# Reading a nanobody's interface with a ThiS family protein

A phenylalanine sits on a strand of our target, a ThiS family protein from Halarsenatibacter silvermanii, with basic residues to one side and nonpolar ones to the other. What should a nanobody offer such a surface?

Target: MKVRVRLFGHLKNYRPEESRETEIDLPAGSQLGDLVDELEIPREELQFSLLLVNGNQADLDKTLQKEDLVSFATVAEGG

Starting nanobody: QVQLQESGGGLVQAGGSLRLSCAASGRTLFITVMGWFRQAPGKEREFVAAIRLSSGRTYDADSVKGRFAISRDNAKNTVYLQMNSLKPEDTAVYYCAAFLDDEDPTDEEWVAYWGQGTQVTVSS

Modelled complex:
């Protein structure tokens, strides 16, 4: 199944390509934690992050569905 | 979970002014940009103005440049849209928008949270 991924803030370093949104192919029944592993994001990098599935906050045990939009946001820094 | 609450809409004569407010609540520390879009009847929703909360940098649509001014009050998690020299073509529902991405604050596809909208009607 394919999911849509958006990485923001310092997590942009884990984008697999030069794009604001990337499709990632995962086995059916995969969880958000499996996507984190596929993107090679260390779990400690998520300490102050907000993970959204279709705009709703989710934990790493959230089961993903095809075409889900997954966003990884970080705390905004003053400029 | 972020909630956006708009206020300040209403009926005004052409040439008049209104000030819209949008207060954010919930997980506001993740918001990078707040702004306004508007939708007139039968038209697509269009960008109006945005402000980067960290720096105060503003972005304005050409159609409102010089007439509308966006500002922020970070202590209240609130942005304001001062609308001056209003024209009948400014009649629309105005939606507050919040972004979690800091790259392009004019594209509604990247809006993370929407308000419910407030009606602005400008009579001739």
């Amino acid at each position: 199944m394919k999911v849509r991924v958006r990485l923001f803030g310092h997590l942009k370093n884990y984008r697999p390509e030069e794009s604001r949104e990337t499709e990632i192919d995962l086995p059916a029944g995969s969880q958000l934690g499996d996507l984190v592993d596929e993107l090679e994001i260390p779990r400690e990098e998520l300490q102050f992050s907000l993970l959204l599935v279709n705009g709703n906050q989710a934990d790493l045990d959230k089961t993903l569905q095809k075409e889900d939009l997954v966003s990884f946001a970080t705390v905004a820094e003053g400029g | 979970q972020v909630q956006l609450q708009e206020s300040g809409g209403g009926l005004v004569q052409a040439g008049g002014s209104l000030r819209l407010s949008c207060a954010a609540s919930g997980r506001t520390l993740f918001i990078t940009v707040m702004g306004w879009f508007r939708q007139a009847p039968g038209k697509e929703r269009e960008f109006v103005a945005a402000i980067r909360l960290s720096s105060g940098r503003t972005y304005d649509a050409d159609s409102v440049k010089g007439r509308f001014a966006i500002s922020r009050d970070n202590a209240k998690n609130t942005v304001y849209l001062q609308m001056n020299s209003l024209k009948p073509e400014d009649t629309a529902v105005y939606y507050c928008a919040a972004f979690l991405d800091d790259e392009d604050p004019t594209d509604e596809e990247w809006v993370a949270y929407w308000g419910q909208g407030t009606q602005v009607t400008v009579s001739s």

Numbering runs sequentially along each chain, and replacements are always in the binder. All structures and binding effects here are computed estimates that only experiments could confirm.

Initially, the binder's CDR1 lies along target S49, L50 and A73 through A76. Its CDR3 covers target F8 and sets acidic side chains against R6, K12, R15 and R20. This design is the current lead until another beats it.

## 1. T32->K + L100->A

What is the impact of T32->K + L100->A? Predicted binding strength decreases. Binder L100 rests against target F8 and A73, while T32 grazes A76. The variant cannot be placed reliably, so its contacts are unknown. Alanine probably leaves nonpolar surface uncovered, though the lysine may share the blame.

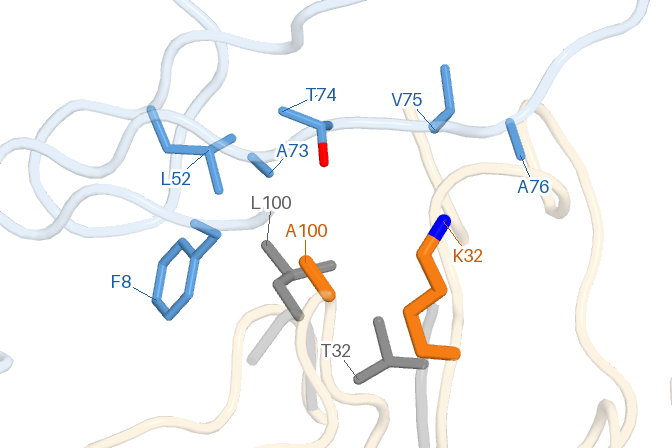
L100->A and T32->K near target F8, A73 and A76, with old side chains gray, new ones orange and target residues blue. Throughout, dashed lines are the polar contacts of just the one model drawn; the discussion ignores those that don't recur across predictions.

## 2. R27->G + D101->W

Would dropping R27->G + D101->W mean missing a better binder? No, predicted binding declines. Binder R27 hydrogen-bonds to target Q57, and D101 touches F8 and forms salt bridges with K12 and R20. No dependable structure emerges, but glycine has no side chain to bond with, and tryptophan has no charge.

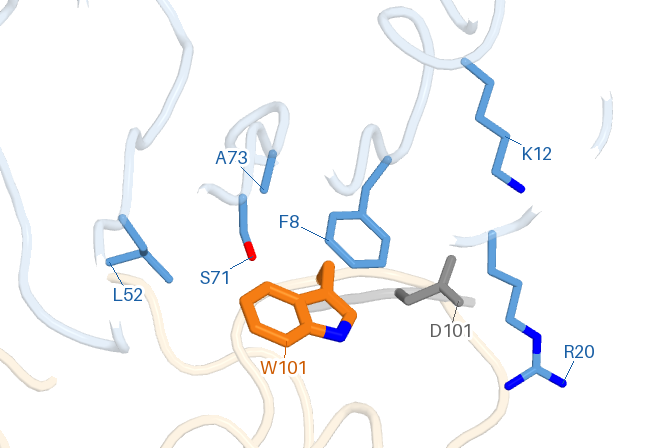
D101->W beside target F8, K12 and R20.

## 3. L29->W + S54->D

Does binding get better or worse with L29->W + S54->D? Worse, the prediction says. Binder L29 makes a backbone-to-backbone hydrogen bond with target A76, and S54 brushes E77 and G79. The new arrangement is uncertain. Tryptophan might crowd the backbone pairing, or aspartate might repel E77.

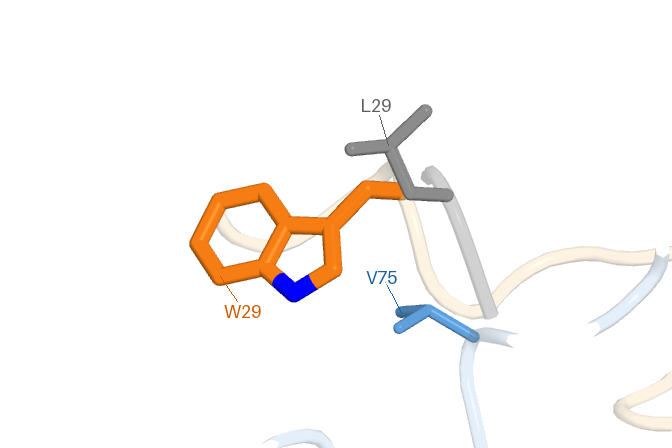
L29->W beside target V75.

## 4. F30->V + Y113->K

What would you expect from F30->V + Y113->K? Expect roughly unchanged binding. At binder position 30, valine keeps phenylalanine's contacts with target L50, A73, T74 and V75, losing S49. Position 113 stays marginal, while binder R27 trades its hydrogen bond with target Q57 for one with the S49 backbone. A smaller nonpolar residue seems tolerable at 30, but the current lead stays.

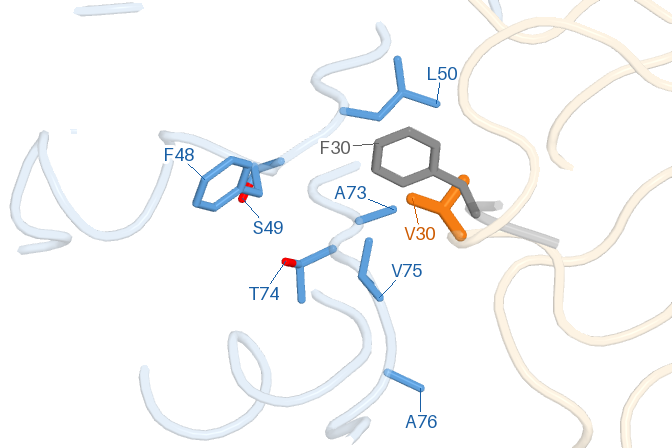
F30->V among target S49, L50 and A73 through A76.

## 5. R27->K + L100->Y

How do R27->K + L100->Y affect binding strength? It is predicted to increase. Binder K27 retains the hydrogen bond to target Q57 and adds contact with L50. Y100 keeps F8 and A73 and also reaches L50 and L52, although binder E109 loses its backbone hydrogen bond to target R6. Broader nonpolar coverage plausibly explains the gain, and both replacements enter the current lead.

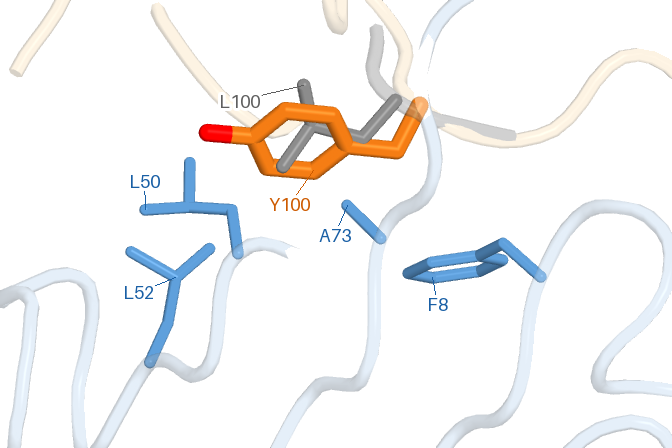
L100->Y against target F8, L50, L52 and A73.

## 6. S55->N + E103->Y

Is a better binder lost if we discard S55->N + E103->Y? No, computed binding falls sharply. Binder S55 has no stable contact, whereas E103 forms salt bridges with target K12, R15 and R20. The variant's position is unresolved, but removing an acid from this basic cluster is the likelier cause.

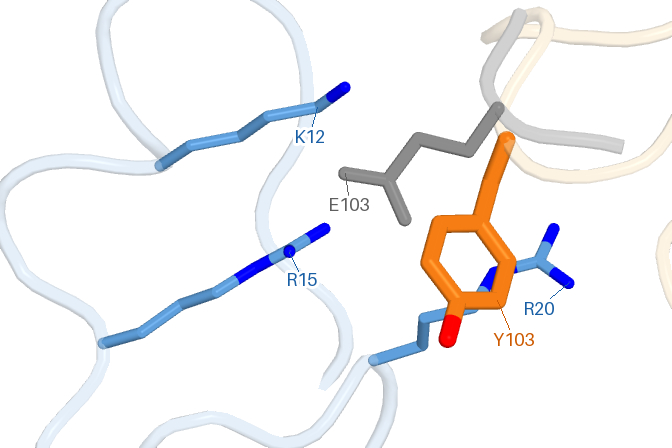
E103->Y, overlaid on the earlier pose, near target K12, R15 and R20.

## 7. L29->I + W110->S

Can you tell which way binding goes with L29->I + W110->S? Toward weaker predicted binding. Binder W110 spreads across target R6, F8 and R20, its ring suiting both an aromatic neighbor and flat arginine groups. Serine could hardly cover that area, and isoleucine might disturb the backbone bond to target A76. Without a trustworthy structure, both remain guesses.

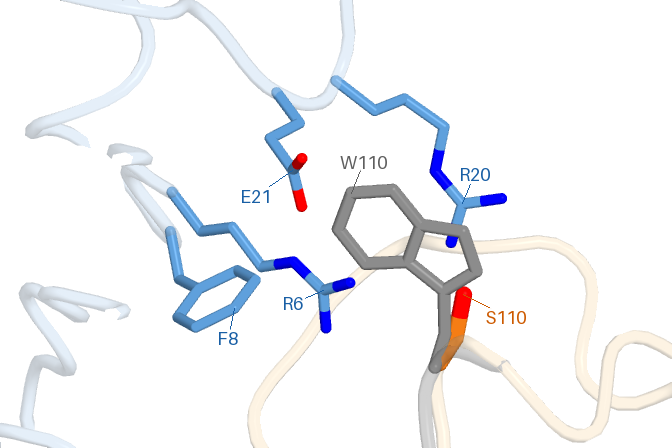
W110->S, overlaid on the earlier pose, near target R6, F8 and R20.

## 8. L29->A + Y100->K

What should happen with L29->A + Y100->K? Expect much weaker binding. The model settles on no clear arrangement. Lysine would bring a charge to target F8, L50, L52 and A73, where binder Y100 supplies a ring. That looks unfavorable, though shortening residue 29 may also matter.

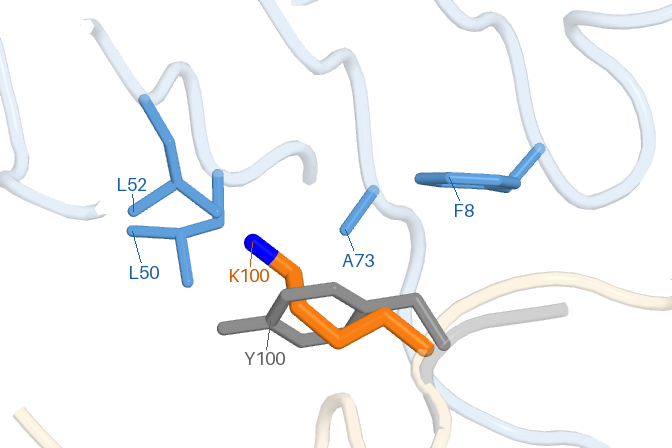
Y100->K, overlaid on the earlier pose, near target F8, L50, L52 and A73.

## 9. R52->Y + D101->S

What do R52->Y + D101->S do to binding strength? The predicted decrease is large. Binder R52 has no persistent contact, while D101 pairs with target K12 and R20. The variant has no reliable placement. Both small serine and, earlier, bulky tryptophan accompany losses at 101, suggesting that the missing charge matters.

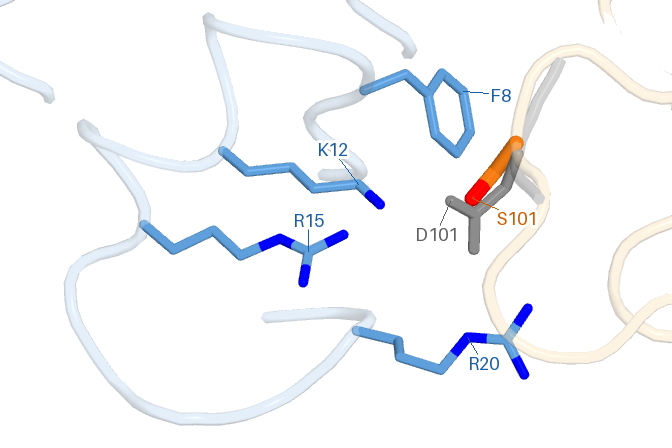
D101->S, overlaid on the earlier pose, near target F8, K12 and R20.

## 10. S54->R + E103->Y

Would skipping S54->R + E103->Y cost us a better binder? No, modelled binding drops steeply. Binder S54 only skims target E77 through G79. Arginine might attract E77, but tyrosine again removes the acid facing target K12, R15 and R20, and no convincing complex appears.

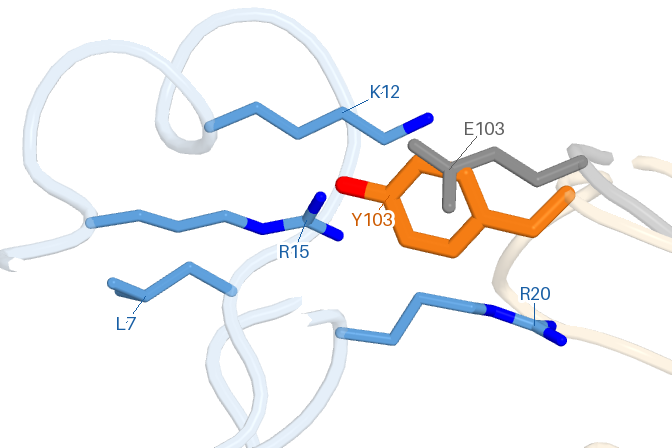
E103->Y, overlaid on the earlier pose, beside target K12, R15 and R20.

## 11. L29->W + F30->R

Is binding better or worse with L29->W + F30->R? Far worse, by prediction. Binder F30 nestles among target S49, L50, A73, T74 and V75, where valine is tolerated but arginine would probably bury a charge. The complex is unresolved, and W29 also appears in an earlier loss, so either could be responsible.

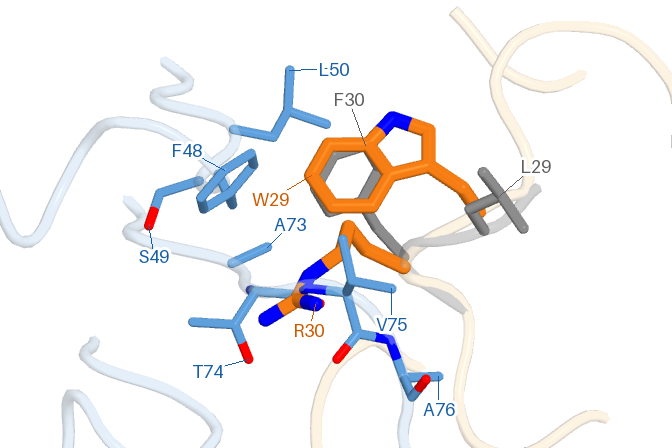
F30->R and L29->W, overlaid on the earlier pose, near target L50 and A73 through A76.

## 12. L29->M + T32->D

What would you anticipate from L29->M + T32->D? Expect much stronger binding. Binder M29 preserves the backbone bond with target A76, and D32 settles against A76, which threonine only grazes. Farther away, binder D101 gains a hydrogen bond to the target G9 backbone and D104 a salt bridge with R20, while D101 and D102 lose theirs with K12. A subtle reseating may explain the gain. Both replacements join the current lead.

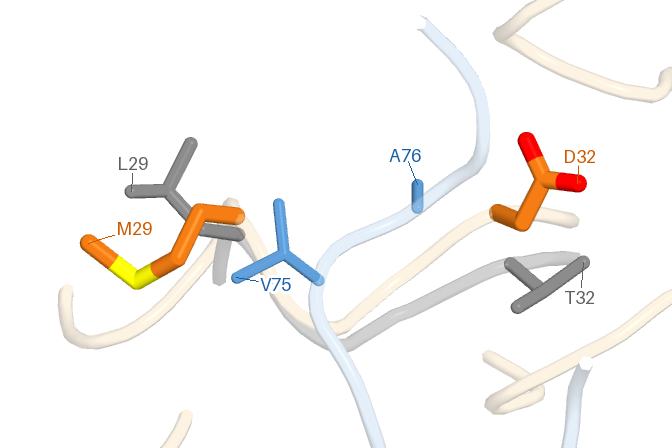
L29->M and T32->D beside target V75 and A76.

## 13. D32->M + E103->Y

How does binding strength respond to D32->M + E103->Y? Its predicted value plunges. The replacements remove the aspartate against target A76 and the glutamate pairing with R15 and R20, leaving no credible placement. Tyrosine at 103 fares badly with every partner tried, which implicates it without isolating it.

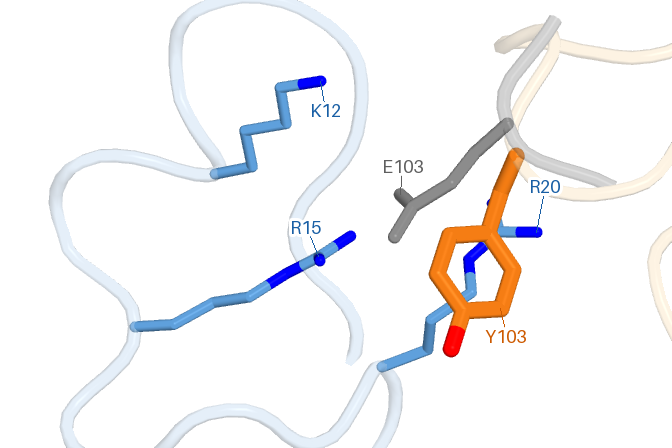
E103->Y, overlaid on the earlier pose, with target K12, R15 and R20.

## 14. D32->S + Y113->W

If we set aside D32->S + Y113->W, do we miss a better binder? No, predicted binding declines greatly. Binder S32 merely brushes target A76, and W113 remains peripheral, grazing G55 instead of L50. Binder D101 loses its contact with target F8 and its salt bridge with R20. Loosening at 32 may spread across the interface, though tryptophan could contribute.

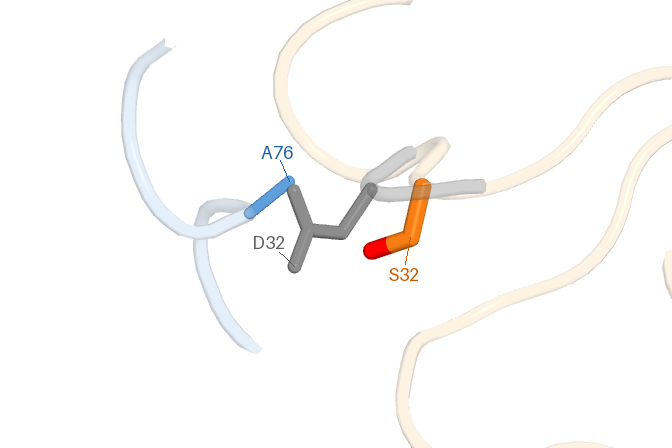
D32->S beside target A76.

## 15. M29->Q + R52->S

Does binding worsen or improve with M29->Q + R52->S? It improves in the prediction. Binder Q29 keeps the backbone bond to target A76 and adds contact with V75. S52 gives up arginine's faint touch on target E77, and binder E103 gains a backbone hydrogen bond to target R20. The added contacts may account for the gain, and both replacements pass into the current lead.

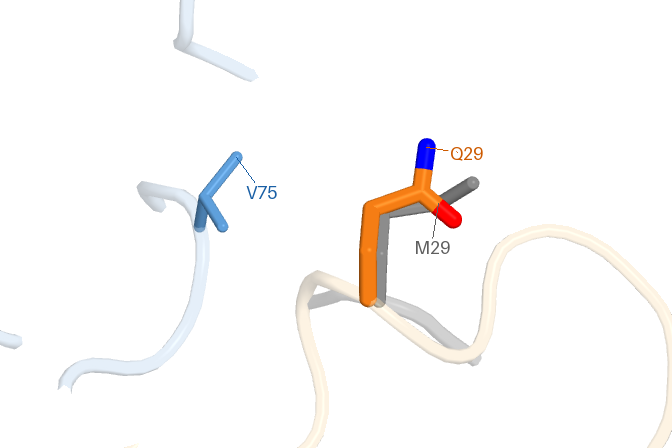
M29->Q beside target V75.

## 16. Q29->L + D32->T

What would you expect on applying Q29->L + D32->T? Expect far weaker binding. Restoring these starting residues keeps the backbone bond to target A76 but loses the V75 contact at 29 and the snug fit at 32. Binder D101 regains target K12, yet its G9 bond disappears, along with the E103 backbone bond and D104 salt bridge to R20. These CDR1 positions appear to influence how CDR3 sits.

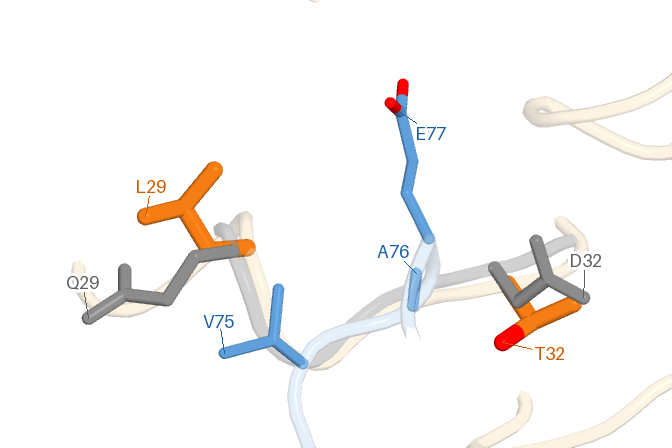
Q29->L and D32->T near target V75, A76 and E77.

## What the target asks for

The best design is the fifteenth, carrying R27->K + L29->Q + T32->D + R52->S + L100->Y. It has a confidently modelled interface and is predicted to bind far better than the start.

Final nanobody: QVQLQESGGGLVQAGGSLRLSCAASGKTQFIDVMGWFRQAPGKEREFVAAISLSSGRTYDADSVKGRFAISRDNAKNTVYLQMNSLKPEDTAVYYCAAFYDDEDPTDEEWVAYWGQGTQVTVSS

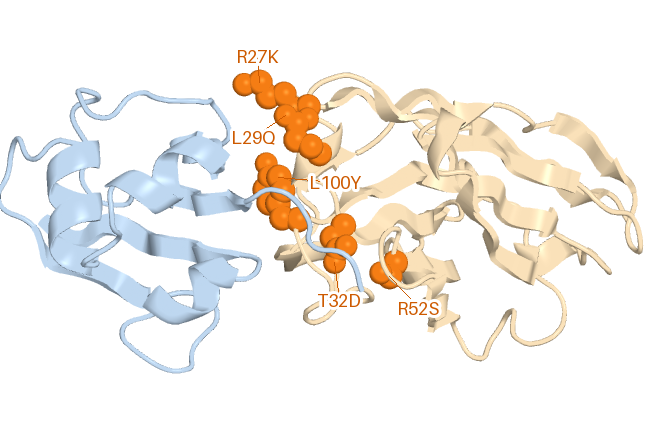
The final complex, with the target pale blue, the binder pale orange and side chains that differ from the start as orange spheres.

The predictions favor aromatic cover around target F8, from binder Y100 and W110, and a nonpolar residue at 30 against L50 and V75. They favor acids at binder 101 and 103 facing target R20 and R15, supported by D104 and by E109 at R6. Salt bridges to target K12 appear dispensable.

In CDR1, they favor lysine at 27 reaching target Q57, glutamine at 29 beside V75 with its backbone bonded to A76, and aspartate at 32 against A76, although contacts do not explain why an acid suits that spot.

They argue against positive charge at 30 or 100, small residues at 100 or 110, tryptophan at 29, and giving up the acids at 32, 101 or 103. Because every design changes a pair of residues, each single-position preference remains an inference.